The target is a UBP-type domain-containing protein from Streptomyces.

Target sequence: MTSPHGIDPAVPPSGTGCVECDAGGGWWFHLRRCAQCGHIGCCDDSPGKHATAHARDSGHPVIRSFEPGEAWFYDYETSEGYASGPPLAPPESHPVDQPTPGPAGRVPADWADRLG

Starting nanobody, numbered sequentially along the chain: QVQLVESGGGLVQAGGSLRLSCAVSGRIRSNYYVGWFRQAPGKEREFVATIRWRRGFKLYADSVKGRFTISRDTAKNMVFLQMNSLKIEDTALYYCAVDTNRLYDNFALPSAYDYWGQGTQVTVSS

Here is the predicted structure of the unmutated complex.
Amino acid sequence: MTSPHGIDPAVPPSGTGCVECDAGGGWWFHLRRCAQCGHIGCCDDSPGKHATAHARDSGHPVIRSFEPGEAWFYDYETSEGYASGPPLAPPESHPVDQPTPGPAGRVPADWADRLG
Amino acid sequence: QVQLVESGGGLVQAGGSLRLSCAVSGRIRSNYYVGWFRQAPGKEREFVATIRWRRGFKLYADSVKGRFTISRDTAKNMVFLQMNSLKIEDTALYYCAVDTNRLYDNFALPSAYDYWGQGTQVTVSS
């Protein structure tokens, strides 16, 4: 079995929260997983947009949703996403009981007004 | 309130192309998804493609990968579905839909979309 472009199925995720948000005290709406190196970053609705920044800075073109129950992939090189792809090393999502938006204690009360 | 009107359906030979249009009336916020679904007789409504309004983020069903392209014109409040290399199994009533609830990324499920058009028929002949 060959690894698809920009996907390394054996690499586990970096953790359950956005790497840059955790380092800098930020918060996230949804989480994305770099399908190549396992970096977990926040989505483009989040203030930090760290998944997109990671793809730009690393050149790793493909992410997968890291949200429970979601299996879609997105390719930054083609600007297209797809409803499924190869299974990735577990865990495939953050825990179902992890708050969204997260993490607890860093999310502003008016977070819904700040998406985008 | 959002209203949706599809157009561009018709009869086309296998291997041919069609372009569907969806005119969206009302306010479309930057975080909304506007998508295309289809329903063949006797089958469940299935996801085709969706686009994030402001950022243009696009997702496709695996069955249309490489053949269909979704796009939007934010100035005209229009969403388009360019369908190439059409197959007989693409025959269906095609619906445009808007997801205004952005709590979860369930954009491939019809239940995630709260406004729907009446549909435009696409018929692919051999």

All structures here were computed, and every binding outcome is a prediction drawn from those models rather than a measurement.

The first mutant combined Arg52 to Tyr and Arg55 to Tyr in the binder's CDR2 with Phe107 to His in CDR3, and was a probable impairment. Neither it nor the starting design settled into a reliable pose, so no contacts could explain the difference. The starting design remained the current lead.

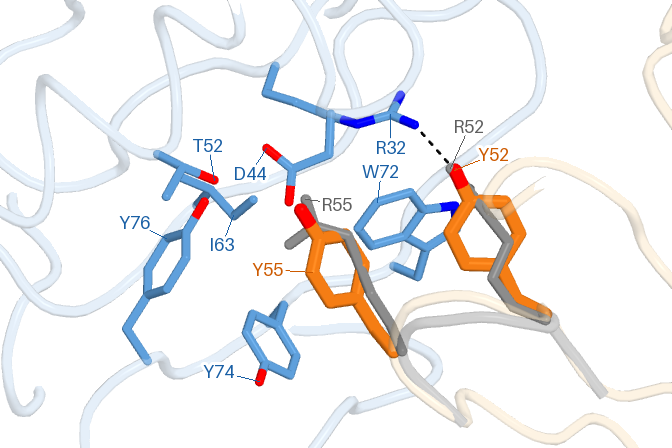
Arg52 to Tyr and Arg55 to Tyr near target Arg32, Asp44, Trp72 and Tyr74, with the old binder laid onto the new pose, old side chains gray, new ones orange and target residues blue. In every panel, a dashed line is a polar contact in that particular model; the discussion ignores those that don't recur across predictions.

With Tyr104 to Thr in CDR3, the predicted interaction benefited. The model now placed the binder with some confidence, and Thr104 lightly touched the target's His30 and Glu70. That contact was too slight to explain much, though removing a bulky ring may have let the loop settle. This mutant became the current lead.

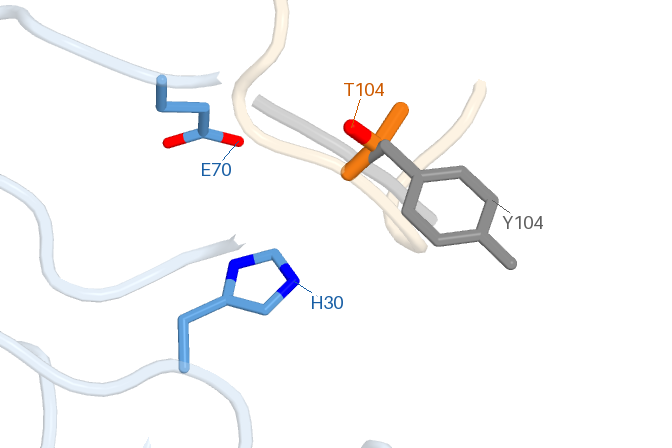
Tyr104 to Thr, with target His30 and Glu70.

For Arg102 to Leu in CDR3, the predicted change in binding was a decrease. The arginine had only grazed the target's Phe29 and Ala112, yet with leucine the pose became uncertain. Those faint contacts offered little explanation, and Arg102 was kept.

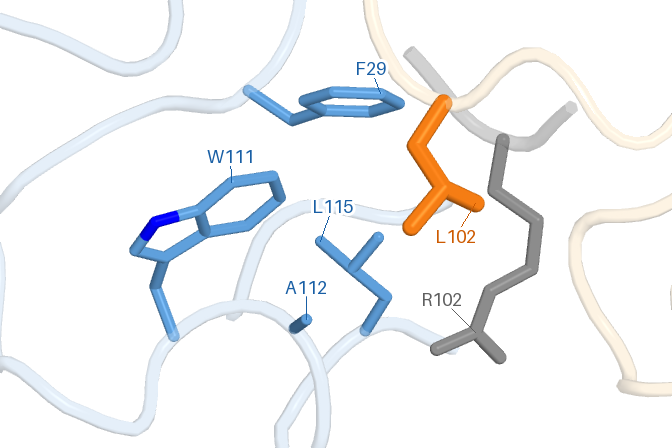
Arg102 to Leu, with target Phe29, Trp111, Ala112 and Leu115.

The binder carrying Phe107 to Ile underperformed the current lead in the model. Phe107 had rested against the target's Trp72, whereas the mutant had no dependable pose. Isoleucine is also hydrophobic, but its branched shape probably could not replace a flat ring against the tryptophan. Phe107 stayed.

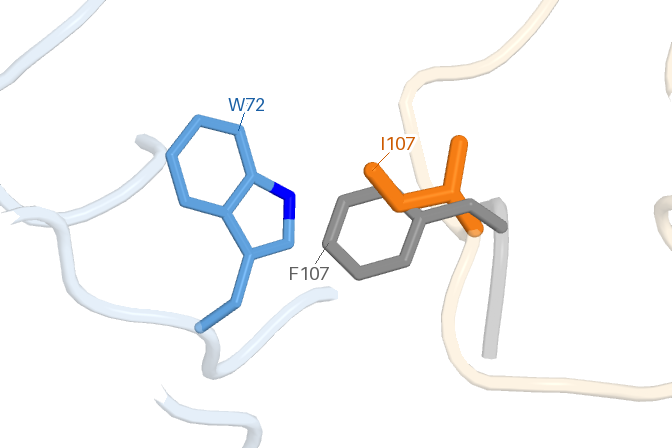
Phe107 to Ile, with target Trp72.

The Leu59 to Lys mutant, altered in CDR2, looked like a far worse binder in the prediction. Leu59 had packed against the target's Trp72 and Gly81, and without it the binder could not be placed reliably. Burying a charge against this largely nonpolar surface was probably costly, and the mutation was dropped.

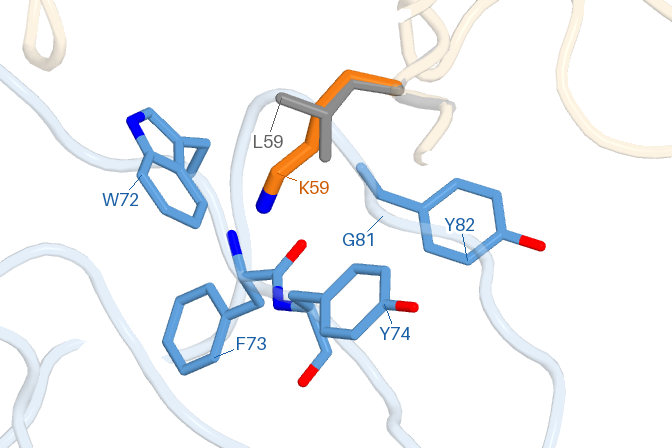
Leu59 to Lys, with the mutant laid onto the earlier pose beside target Trp72, Tyr74, Gly81 and Tyr82.

Asp105 to Ser in CDR3 was a probable improvement. The aspartate had formed a salt bridge with the target's Arg32 and a hydrogen bond to His30, but it also sat close to the negatively charged Glu70. Serine hydrogen-bonded to both Arg32 and Glu70, while keeping the packing on His30 and the backbone hydrogen bonds to Glu70 and Trp72. A neutral hydroxyl can both donate and accept, which seemed to suit a site flanked by opposite charges. Binder Arg55 also ceased to lie near the like-charged target Lys49. This mutant became the current lead.

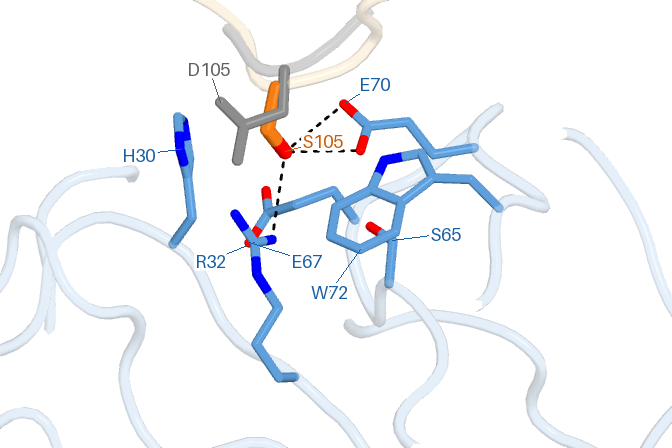
Asp105 to Ser, with target His30, Arg32, Glu70 and Trp72.

When Gly56 to Ala in CDR2 was paired with Ser105 to His, the modeled interaction suffered. Ala56 gained a backbone hydrogen bond to the target's Tyr74, and binder Arg55 reached target Asp44 and Gly116. His105, however, lost the serine's hydrogen bonds and only brushed His30 and Glu70. The ring may have been too large for the site, although neither mutation was tested alone. Both were discarded.

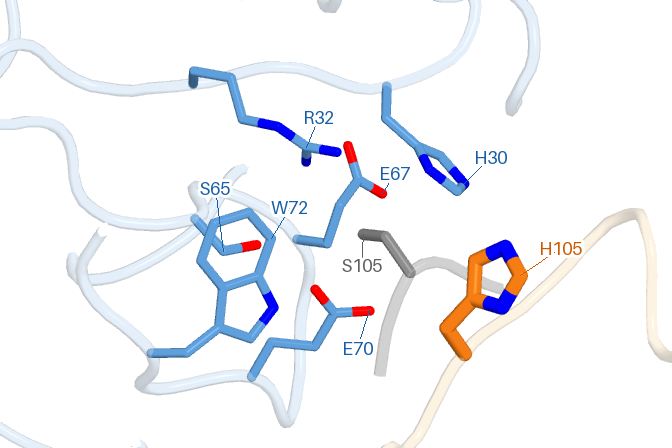
Ser105 to His, with target His30, Arg32, Glu70 and Trp72.

For Lys58 to Arg in CDR2, together with Leu103 to Phe and Thr104 to Val in CDR3, the computed change in binding was a large decrease. In the current lead, Lys58 paired backbone to backbone with the target's Gly81, Leu103 grazed His30, and Thr104 hydrogen-bonded to Glu70. The mutant had no trustworthy pose. Valine lacks threonine's hydroxyl and the other replacements added bulk, but their effects could not be separated. None was kept.

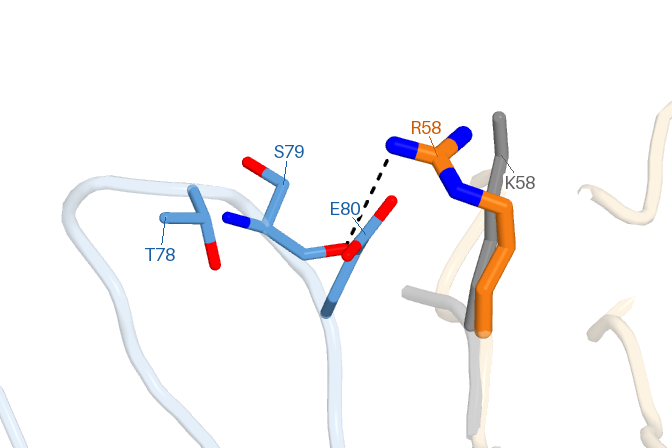
Lys58 to Arg, with target Thr78, Ser79 and Glu80.

Carrying Arg55 to Gly in CDR2 and Ala108 to Val in CDR3, the binder was predicted to outperform the current lead by a wide margin. Position 55 made no lasting contact before or after, and Val108 added only a light touch on the target's Ala83. The contacts did not account for so large a gain, though glycine may have eased the CDR2 turn. Both mutations were carried forward.

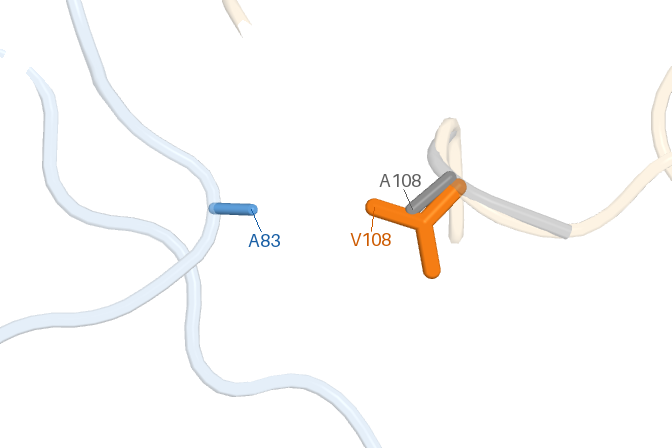
Ala108 to Val, with target Ala83.

The mutant with Asn31 to Asp in CDR1 and Arg52 to Asn looked like a worse binder in the model. Arg52 had formed a salt bridge with the target's Asp45, while Asn52 made no stable contact. Asp31 still grazed Asp45 but no longer reached Leu115 or Gly116. Removing a positive charge and adding a negative one near that aspartate probably outweighed new hydrogen bonds from binder Gly56 to target Tyr74 and from Thr104 to Glu70. The pair was set aside.

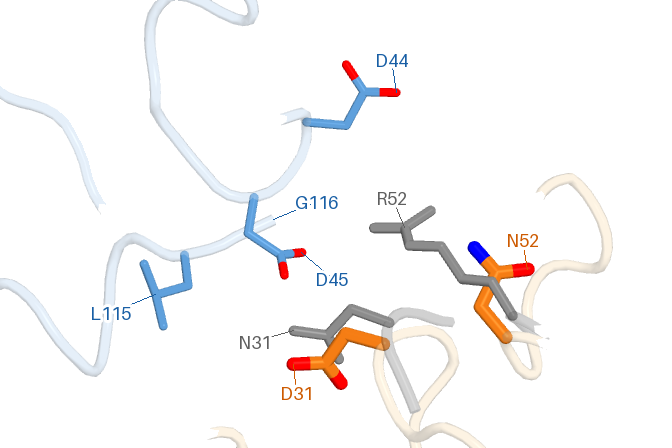
Asn31 to Asp and Arg52 to Asn, with target Asp44, Asp45, Leu115 and Gly116.

Phe107 to Tyr was a probable wash. Tyrosine packed against the target's Trp72 just as phenylalanine had, and its hydroxyl found no partner. Alongside the isoleucine result, this suggested that the six-membered aromatic ring was what mattered. The current lead kept Phe107.

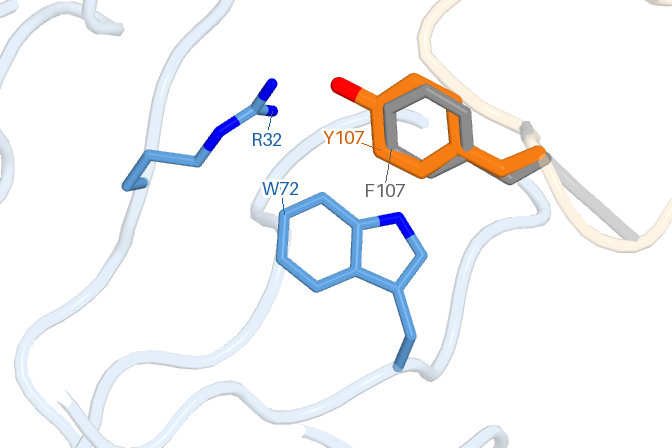
Phe107 to Tyr, with target Arg32 and Trp72.

With Tyr33 to Leu in CDR1, the predicted interaction suffered badly. Neither residue held a contact with the target, but binder Phe57 lost its packing on target Trp72, and Lys58 lost its packing on Glu80. Tyr33 therefore seemed to support CDR2 from within the binder, and it was retained.

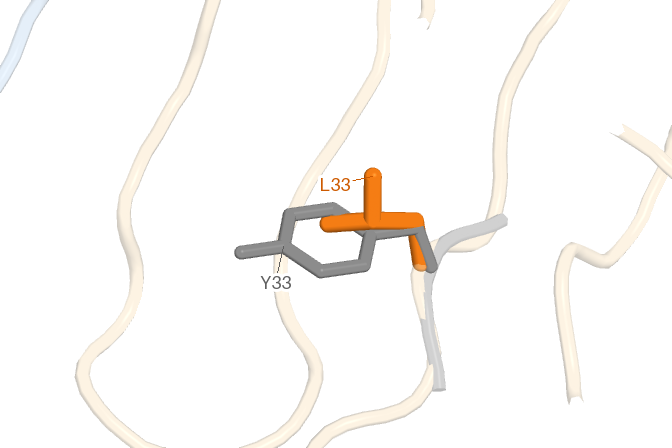
Tyr33 to Leu, with no target residue close enough to be drawn.

For Arg52 to Lys, Arg54 to Tyr and Ser105 to Pro together, the modeled change in binding was a steep decrease. Lys52 preserved the salt bridge with the target's Asp45, and position 54 remained out of steady contact. Pro105 packed against His30, Glu67 and Glu70 but lost the hydrogen bonds to Arg32, Glu70 and Trp72. Proline has neither a hydroxyl nor a backbone NH, making it the likeliest cause, though an unproven one. Added packing by binder Arg102 on target Phe29 and Leu103 on Trp111 did not compensate, and the current lead stood.

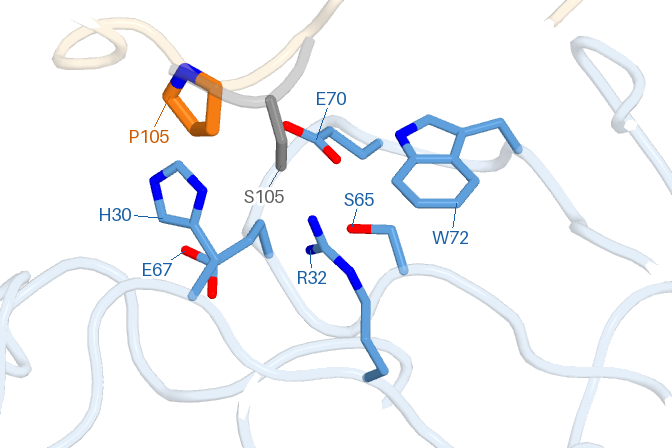
Ser105 to Pro, with target His30, Arg32, Glu67, Glu70 and Trp72.

Arg102 to Leu, tried again on the current lead, roughly matched it in predicted binding. Here the arginine had a salt bridge with the target's Asp45, which leucine exchanged for light contact with Phe29 and His30. New hydrogen bonds to Glu70, from binder Thr104 and the Ser105 backbone, may have offset the loss. The mutation was not adopted, but its effect evidently depended on the surrounding sequence.

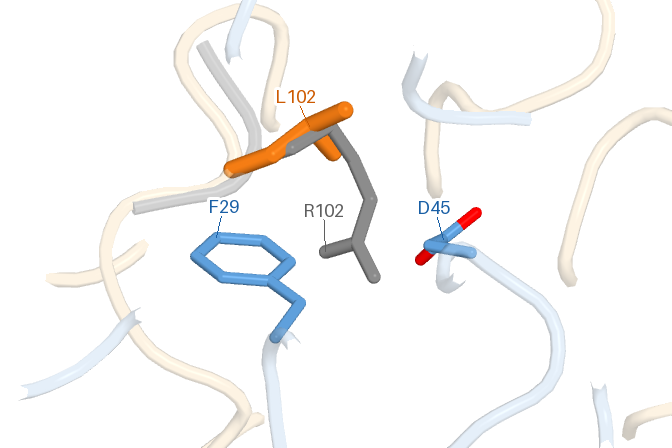
Arg102 to Leu, with target Phe29 and Asp45.

The mutant combining Phe57 to Leu in CDR2 with Thr104 to His and Ser105 to Gln looked like a far worse binder in the prediction. Leu57 kept contact with the target's Tyr74 but lost Trp72. His104 only grazed His30, and Gln105 packed there without the serine's hydrogen bonds. Binder Lys58 also lost its hold on target Ser79 and Glu80, as did framework Asp62 on Ala83. Both loops appeared to have been disturbed, despite new packing by binder Arg102, Leu103 and Val108. No single mutation could be blamed, and all were dropped.

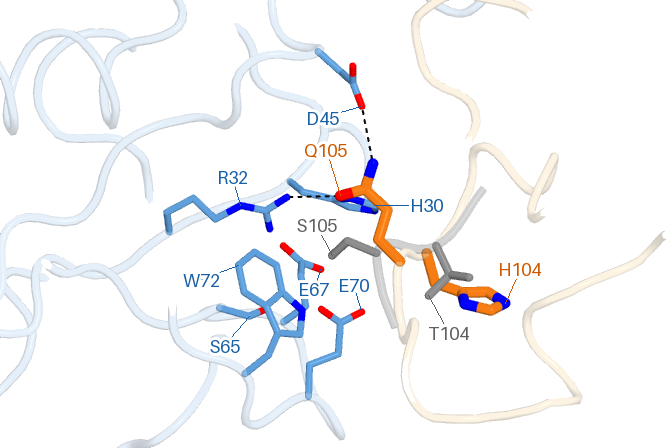
Thr104 to His and Ser105 to Gln, with target His30, Arg32, Glu70 and Trp72.

Asn31 to Ile, Gly56 to Pro and Arg102 to Leu together were a probable improvement. Ile31 gave up the asparagine's faint contacts, while Pro56 brushed the target's Tyr74 as well as Ser79. Leu102 traded the salt bridge for packing against Phe29, Asp45 and Leu115, a partly hydrophobic patch. Since leucine alone had made little difference on this background, the gain probably needed one or both of the other mutations, perhaps through proline stiffening CDR2. This mutant became the current lead.

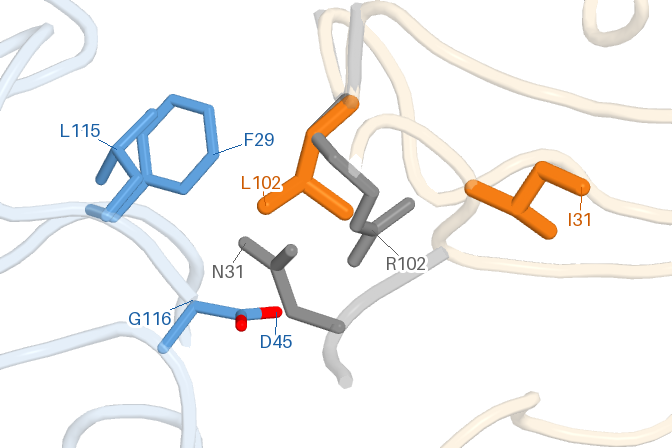
Asn31 to Ile and Arg102 to Leu, with target Phe29, Asp45, Leu115 and Gly116.

With Pro56 to Asn and Lys58 to Tyr, the computed interaction suffered severely. Asn56 made a backbone hydrogen bond to the target's Tyr74. Tyr58 stayed paired with Gly81 and packed on Ser79, but lost the backbone bond to Ser79 and the contact with Glu80. Framework Tyr60 lost its packing on Glu80 and its backbone bonds to Gly81 and Ala83. The strand pairing seemed to have partly peeled apart, which a new salt bridge from binder Lys65 to Glu80 and a Ser105 backbone bond to Glu70 did not offset. Neither mutation was kept.

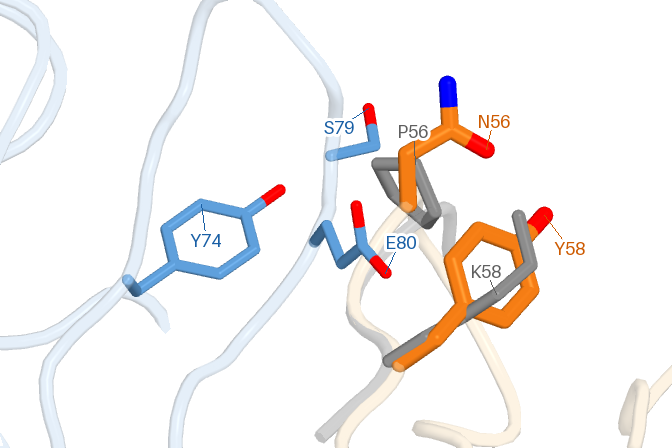
Pro56 to Asn and Lys58 to Tyr, with target Tyr74, Ser79 and Glu80.

The best design overall carried Asn31 to Ile, Arg55 to Gly, Gly56 to Pro, Arg102 to Leu, Tyr104 to Thr, Asp105 to Ser and Ala108 to Val. It had a confidently modeled interface and was predicted to bind far better than the starting nanobody.

Final sequence: QVQLVESGGGLVQAGGSLRLSCAVSGRIRSIYYVGWFRQAPGKEREFVATIRWRGPFKLYADSVKGRFTISRDTAKNMVFLQMNSLKIEDTALYYCAVDTNLLTSNFVLPSAYDYWGQGTQVTVSS

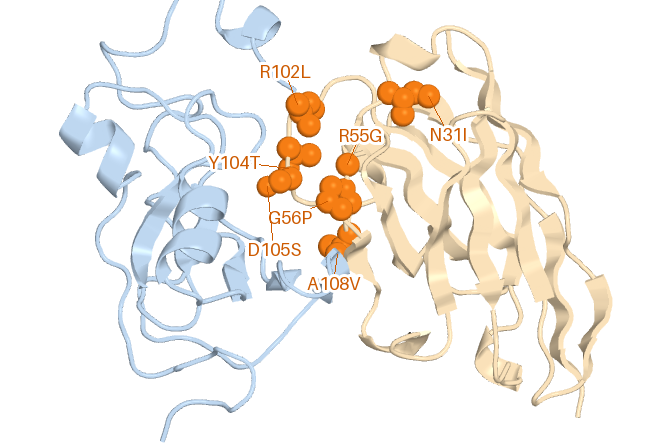
The whole final complex, with the target pale blue, the binder pale orange and the side chains that differ from the start shown as orange spheres.

The predictions favored a binder that paired with the target's strand and adjoining loop from Ser79 to Ser84. Binder Lys58 and Tyr60 supplied the backbone hydrogen bonds, Asp62 bonded to Ala83 and Ser84, and Lys65 packed on Tyr82. Beside this, the target's Trp72 was best covered by nonpolar side chains: Phe57, Leu59 and either Phe or Tyr at binder position 107.

Among the target's His30, Arg32 and Glu70, the models preferred small, neutral hydroxyl residues, Ser105 and the nearby Thr104, with binder Asn106 also engaging Glu70. Target Asp45 appeared to want a positive partner at binder position 52. Leu102 suited the patch around target Phe29 and Leu115 in the company of Ile31 and Pro56. Gly55 with Val108, and the supporting Tyr33, were also favored despite little direct contact.

The predictions argued against a charge at binder position 59, an acid at 105, and losing the aromatic ring at 33 or 107. Larger residues or proline at 105, replacements for Lys58 and added negative charge near target Asp45 also fared poorly, though only ever in combination with other mutations.